The binder covers a surface of the heme-degrading monooxygenase IsdG where helices, several β-strands and a proline-rich loop come together. Many of the side chains there are basic, with aromatic and aliphatic ones set among them.

Target sequence: MFVQIRKWIVTEGNSLKIIERFSKKPGQGPTMLEQREGFIGRELLVKNVRRGEEEVVMIIRWESEDAWKAWEKSPEHIAGHKAKIKEHGGKPPKPDFVISMEHGNYTVVE

Starting minibinder, 91 residues: MEIFDVDVSKLSEEEKKKYAEELAKEIEKHVNDKEARSKFMDALKALMEGYTISEEEIDKLLDKVKDNEDLQYFVLRLYFKYENKGYIDFI

Folding the sequences together gives this model.
Amino acid sequence: MFVQIRKWIVTEGNSLKIIERFSKKPGQGPTMLEQREGFIGRELLVKNVRRGEEEVVMIIRWESEDAWKAWEKSPEHIAGHKAKIKEHGGKPPKPDFVISMEHGNYTVVE
Amino acid sequence: MEIFDVDVSKLSEEEKKKYAEELAKEIEKHVNDKEARSKFMDALKALMEGYTISEEEIDKLLDKVKDNEDLQYFVLRLYFKYENKGYIDFI
């Protein structure tokens, strides 16, 4: 099993913007990602804090790294990035509320 | 193609120079016109050093290699690599 983890640190009150971006709307069907061969699931986590910086974690699970690479190189994924470039008139800007983002790829050992 | 799977952000400046030489040889197989290839490599070198390019320039690069998904993905990875630290949608 191949696992991807992304962690955003955001300014107070702004974890909702990440959650809303990636949460499915009522009645929304499967996304192109969710339909990929070897896709297992995606989880979106928020750290429980009272105030201060907030943290959101996304976990994406694949049957194999090859399944993820096939998605990354797919025409659908590439077209999505081209659309983002067009939407922003170039490289998308970092949102002001995002303090940092870390990401890593993992192989499940147990 | 393994050469297009390299994480350029983890290379030293010396390693980037050697990699760029190997990359130029591989790009020759996909961009035959000498002047077009030189401009393509200049844009790639700028991206590898962390500079950005205009929307028009990235569109031209992607169009030149529209039939090669590995190379398109490589160009996009370079384009986003230094700006993706806060960008939400790059998965």

All structures and binding outcomes here are predictions from modeled interfaces, not measurements. The starting design, which the model cannot place reliably on the target, serves as the first lead.

## Variant 1: L76Y, E83W, D89E

Swapping L76Y and E83W in the binder's fourth helix, with D89E in its tail, is predicted to impair binding. The helix gains aromatic bulk and the tail a longer acid, but neither design settles into a dependable pose, so no contact explains the loss.

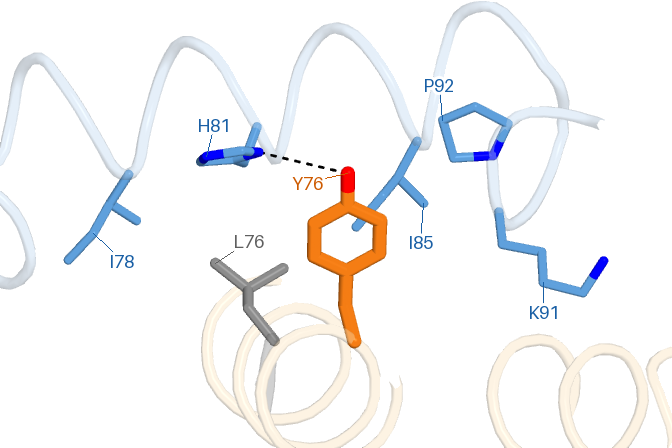
Binder swap L76Y with target I78, H81, I85, K91 and P92; close-ups show the old side chain in gray, the new in orange and target residues in blue. Dashes in these pictures mark polar contacts in a single prediction; the text follows the consensus of the predictions, so the two can differ.

## Variant 2: D5E, E55F, F90L

With D5E near the N-terminus, E55F in helix 3 and F90L in the tail, predicted affinity is lower. One aromatic ring replaces a charge and another is removed. Without a reliable placement, their effects cannot be read.

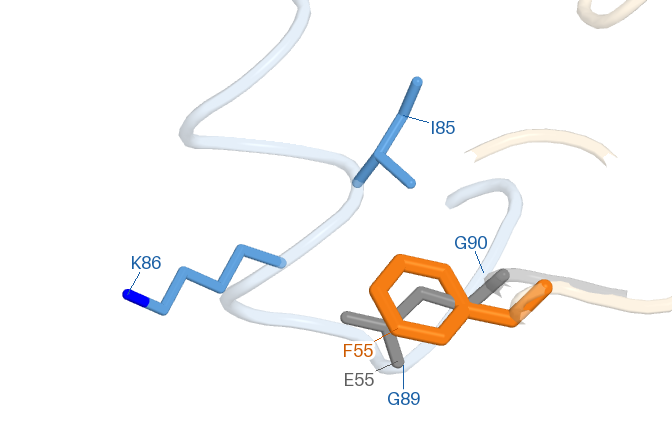
Binder swap E55F with target I85, K86, G89 and G90.

## Variant 3: E83N

E83N, alone in helix 4, is disfavored by the calculation. Losing an acid could matter against so basic a surface, though the pose is too uncertain to identify a partner.

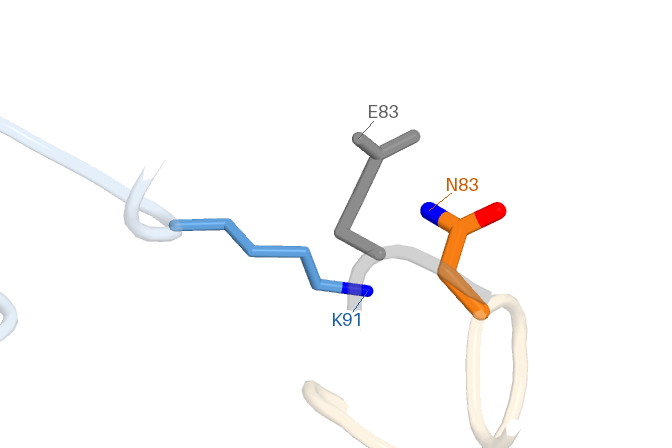
Binder swap E83N with target K91.

## Variant 4: Y87V

The tail swap Y87V leaves predicted binding about the same. The small, branched valine finds no lasting contact with the target, and the starting design remains the current lead.

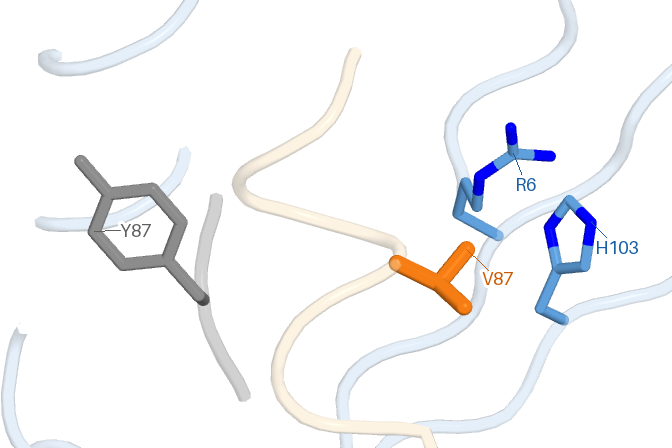
Binder swap Y87V with target R6 and H103.

## Variant 5: L62R

Predicted affinity falls with L62R in helix 3. Trading a hydrophobic side chain for a positive one might disturb the binder's own packing or repel the target, but there is no trustworthy pose to check.

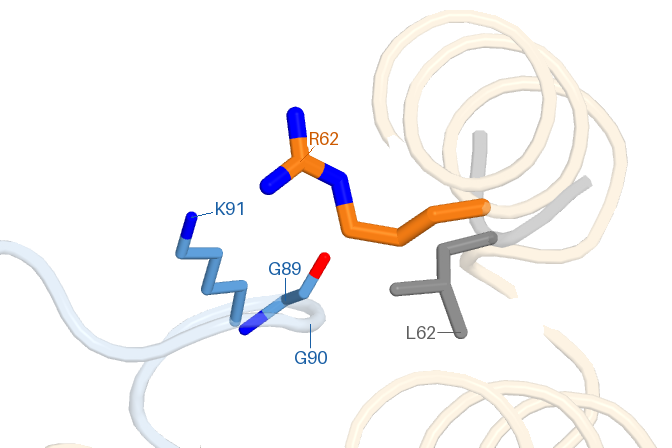
Binder swap L62R with target G89, G90 and K91.

## Variant 6: Y73K, L76S, I88P

Y73K and L76S in helix 4, together with I88P in the tail, are predicted to impair binding. They strip away hydrophobic surface and constrain the tail's backbone. The binder still has no defined position, leaving the cause open.

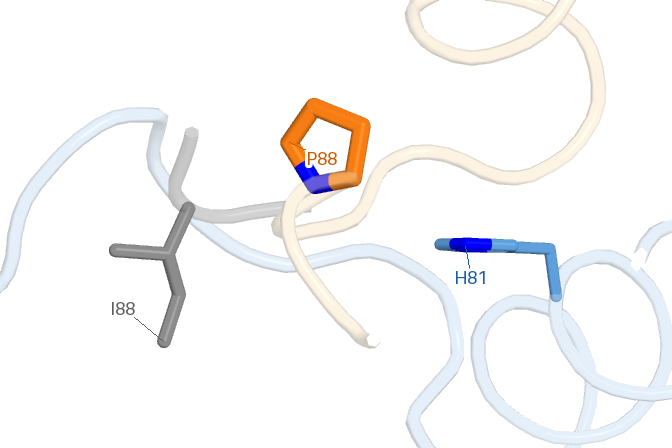
Binder swap I88P with target H81.

## Variant 7: R37Q, E69T, R77G

Combining R37Q in helix 2 with E69T and R77G in helix 4 is predicted to improve binding greatly. The binder now takes up a defined pose. Its T69 grazes target K82, its G77 lies lightly against target H81 and I85, and its Q37 makes no persistent contact.

These faint contacts hardly explain the gain, so what was removed may matter more. Losing the arginines could ease repulsion from the target's lysines, and glycine could let helix 4 approach more closely. No swap is isolated here, and all three carry forward in the new lead.

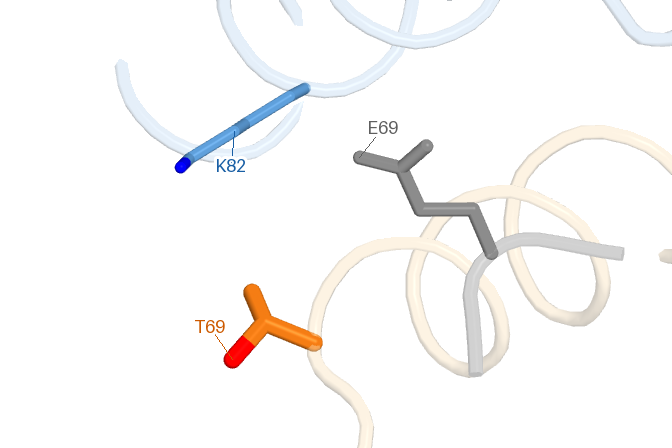
Binder swap E69T with target K82.

## Variant 8: D70L

D70L in helix 4 makes predicted affinity much lower. The aspartate only brushes target I78, which might seem a good partner for leucine, yet the variant loses its defined pose. That slight contact does not account for the drop; the acid may help through overall charge or by stabilizing the start of its helix.

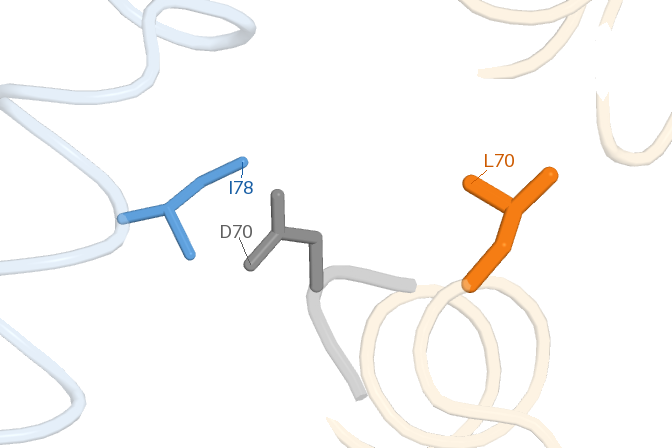
Binder swap D70L with target I78.

## Variant 9: T69E

T69E, which restores the original helix 4 residue, is favored by the calculation. Where threonine just reaches target K82, the longer, negative glutamate forms a salt bridge with it. This becomes the current lead, and it suggests that the gain in variant 7 comes from R37Q, R77G or both.

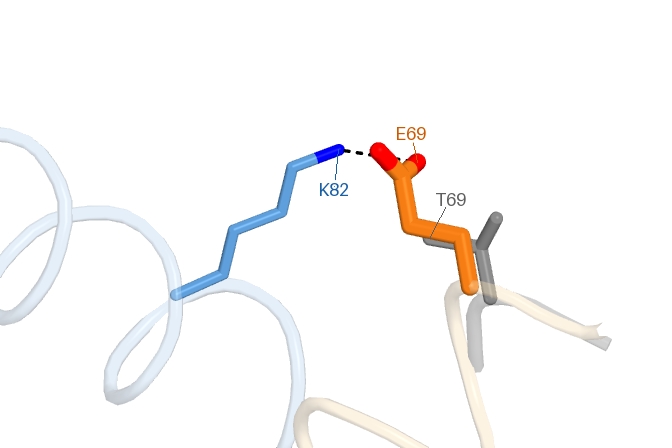
Binder swap T69E with target K82.

## Variant 10: D42Y, K81W, I88F

D42Y in helix 2, K81W in helix 4 and I88F in the tail are predicted to impair binding severely. Binder Y42 packs against target K69 and K73 but gives up the aspartate's salt bridge to K73. Binder W81 rests on target R6, M101 and H103, removing the lysine's like-charge approach to R6 but also its salt bridge to target E72. Binder F88 meets target H88 and P92, whereas the isoleucine lay against target W8, I18 and R21.

The whole pose shifts. The tail picks up contacts with target R21 and L33, while binder F74, Y82 and Y87 lose their packing against target I78, H103 and P92, respectively. The added rings apparently do not make up for the lost charge pairs and altered fit.

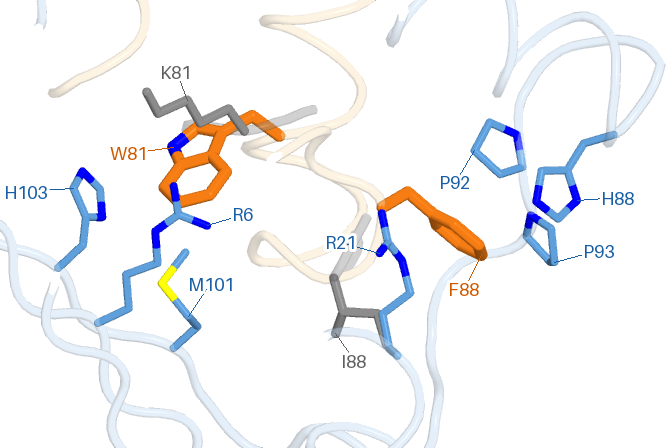
Binder swaps I88F and K81W with target R6, R21, H88, P92, P93, M101 and H103.

## Variant 11: M41W, G77H, Y87W

The calculation strongly disfavors M41W in helix 2, G77H in helix 4 and Y87W in the tail, taken together. In the current lead, binder M41 lies against target K73, G77 skims target H81 and I85, and Y87 rests along target P92, P93 and K94. Every swap adds bulk at a contact, and the pose becomes unreliable. Crowding is plausible, but it cannot be pinned on one site.

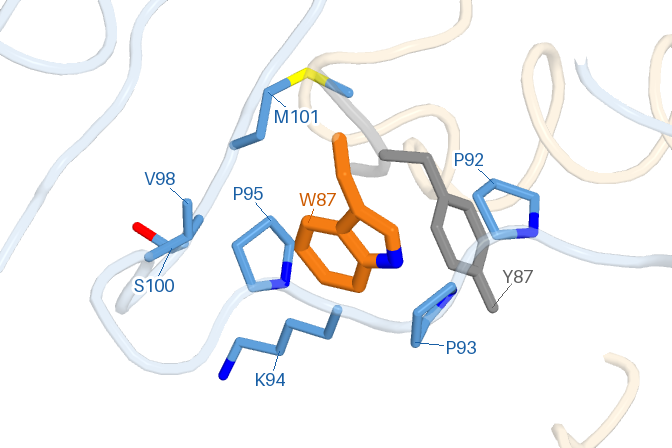
Binder swap Y87W with target P92, P93, K94, P95, V98, S100 and M101.

## Variant 12: S38D

Predicted affinity is essentially unchanged by S38D in helix 2. A hydrogen bond to target K73 becomes a salt bridge. Binder D42 already pairs with that lysine, so another acid may add little. The current lead keeps its serine.

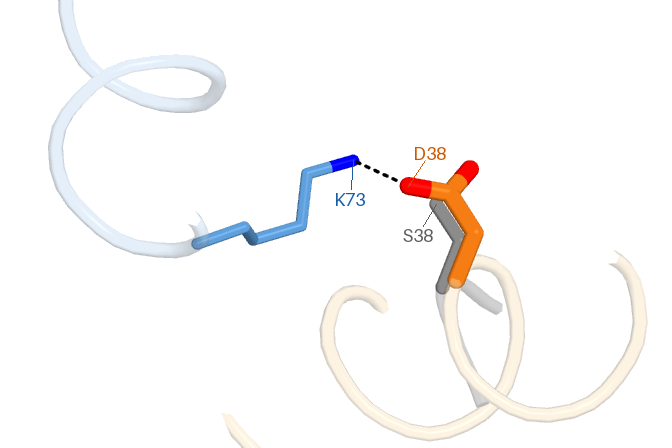
Binder swap S38D with target K73.

## Variant 13: M41I, K45H, D89V

With M41I and K45H in helix 2 and D89V in the tail, predicted affinity is lower. Binder I41 still meets target K73. Binder H45 keeps the lysine's packing against target E72, adds a hydrogen bond to it and reaches target W68. Binder V89 stays against target K84 and gains target H88 and P92, but a backbone hydrogen bond replaces the salt bridge to target R21.

Elsewhere, binder D42 shifts its packing from target K73 to K69, and binder I91 loses target R6 and W8. The weakened hold of the tail may outweigh the new contacts, though the swaps are not separated.

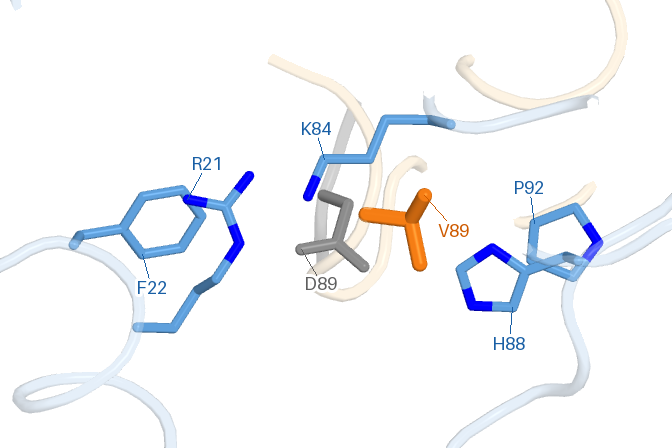
Binder swap D89V with target R21, F22, K84, H88 and P92.

## Variant 14: K45M

K45M in helix 2 is predicted to improve binding. The lysine packs only against target E72, whereas methionine spreads across target W68, K69, E72 and K73. A flexible, uncharged side chain probably suits the tryptophan ring and the aliphatic stems around it, and it removes a positive charge near target lysines. M45 joins the current lead.

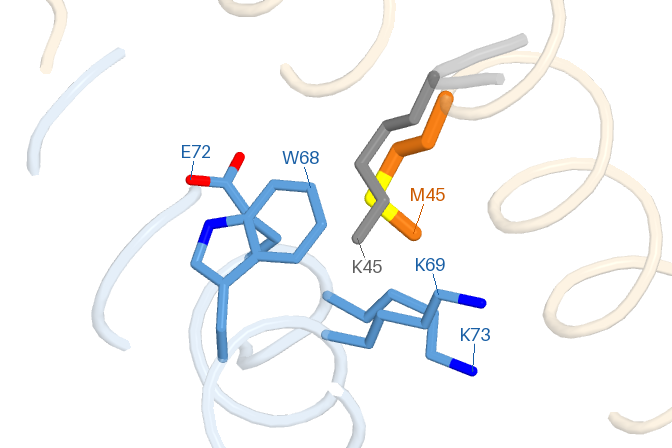
Binder swap K45M with target W68, K69, E72 and K73.

## Variant 15: K81G

Predicted affinity drops sharply with K81G in helix 4. The salt bridge to target E72 goes with the side chain, and the binder no longer holds a defined pose. That charge pair may be an anchor, although glycine could also loosen the helix.

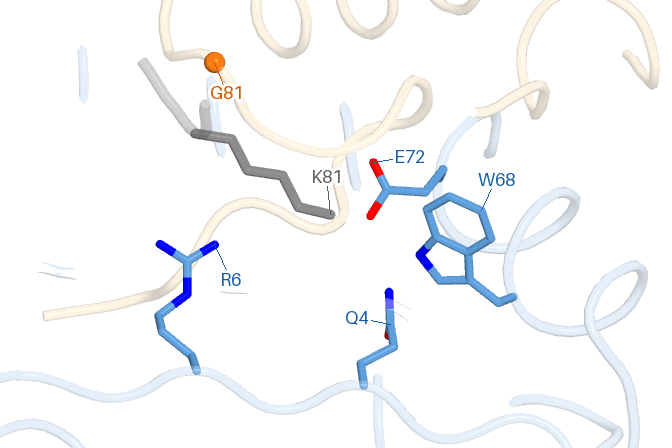
Binder swap K81G with target Q4, R6, W68 and E72.

## Variant 16: I91W

I91W, at the binder's C-terminus, is heavily disfavored by the calculation. Isoleucine nestles among the strand residues R6, W8 and M58 and the helix residue F22 of the target. With tryptophan there is no dependable pose, suggesting that this largely hydrophobic pocket cannot take a broad, rigid ring.

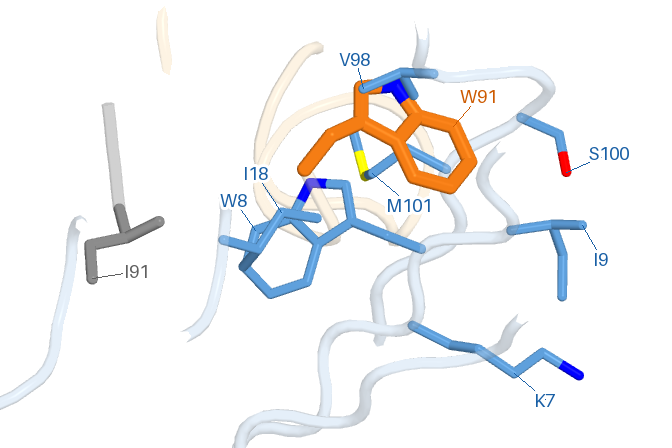
Binder swap I91W with target K7, W8, I9, I18, V98, S100 and M101.

## Variant 17: D59N, N68H, K81R

Predicted affinity is higher with D59N in helix 3, N68H in the following loop and K81R in helix 4. Binder positions 59 and 68 make no sustained target contact before or after. Binder R81 keeps the salt bridge to target E72 and now packs against target R6, despite their like charges; the flat ends of arginines can lie against one another.

Binder E69 also gains packing against target K82, and binder N84 against target K94. K81R is the likeliest contributor from its position, but it is not tested alone. All three swaps enter the current lead.

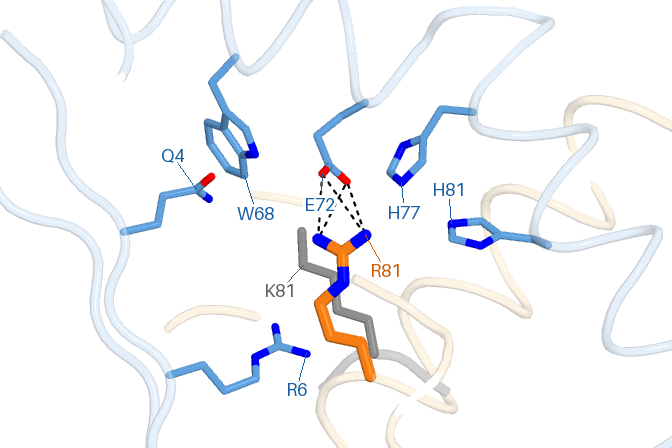
Binder swap K81R with target Q4, R6, W68, E72, H77 and H81.

## Variant 18: N84E, G86E, Y87L

The tail swaps N84E, G86E and Y87L are predicted to impair binding greatly. In the current lead, binder N84 and Y87 lie against target K94, Y87 hydrogen-bonds to the backbone of target P92, and G86 grazes target P95 and V98. The variant cannot be placed reliably. Leucine lacks the tyrosine's hydroxyl, and glutamate at 86 may crowd the target or restrict the tail's turn, so added acid is evidently not enough.

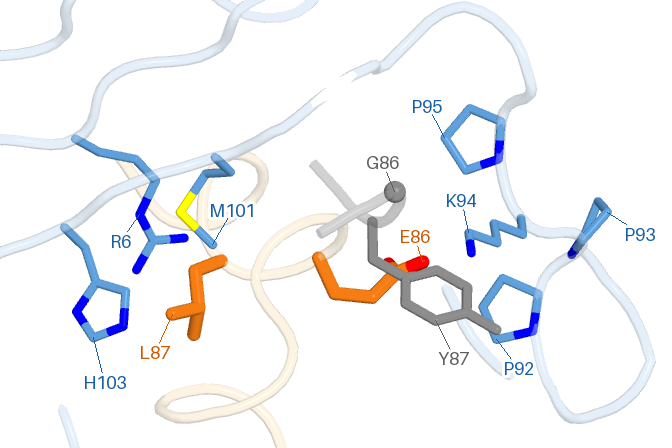
Binder swaps Y87L and G86E with target R6, P92, P93, K94, P95, M101 and H103.

## Variant 19: Y73Q

Y73Q in helix 4 leaves predicted affinity far lower. The tyrosine lies across target K82 and I85, and with glutamine the defined pose is lost. The ring probably supplies a broad nonpolar face that a slimmer, polar side chain cannot replace.

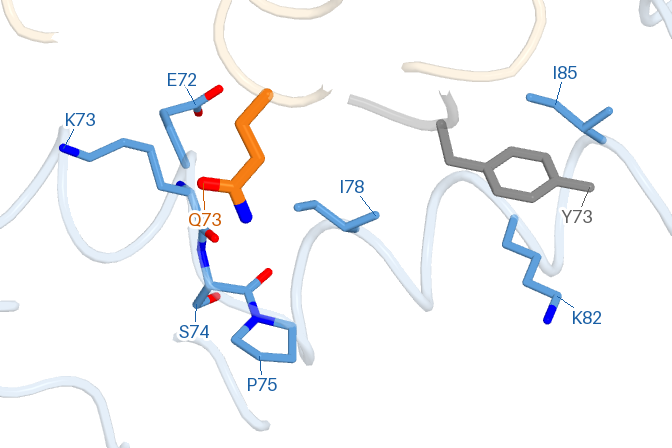
Binder swap Y73Q with target E72, K73, S74, P75, I78, K82 and I85.

## What the target asks of a binder

The best design overall is variant 17, which carries R37Q, K45M, D59N, N68H, R77G and K81R. Its modeled interface is confident, and its predicted binding is far better than that of the starting design.

Final sequence: MEIFDVDVSKLSEEEKKKYAEELAKEIEKHVNDKEAQSKFMDALMALMEGYTISEEEINKLLDKVKDHEDLQYFVLGLYFRYENKGYIDFI

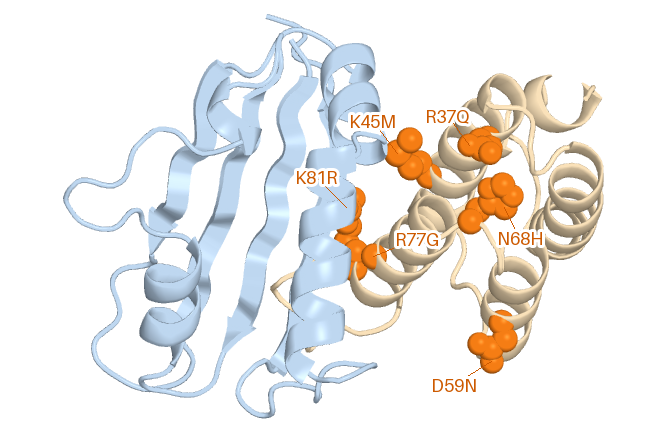
The final complex, with the target in pale blue, the binder in pale orange and side chains that differ from the start as orange spheres.

On helix 4, the predictions favor an acid at 69 for target K82, aspartate retained at 70, an aromatic ring at 73 over target K82 and I85, and a long basic side chain at 81 for target E72. Glycine at 77 and glutamine at 37 are favored as a pair over arginines. On helix 2, the preferred design has methionine at 45 beside target W68, and aspartate at 42 paired with target K73.

In the tail, the calculation favors isoleucine over tryptophan at 91, in the pocket formed by target R6, W8, F22 and M58. The best design also keeps binder Y87 along the proline-rich loop, I88 against target W8, D89 paired with target R21 and K84, and F90 against target H81, K84, I85 and P92, although support for these comes only from modeled contacts and combined swaps.

The predictions argue against giving up established salt bridges, adding bulky rings where the fit is already close, and removing the ring at binder position 73. They favor charges placed against a specific partner, with no clear reward for another acid on a lysine that is already paired.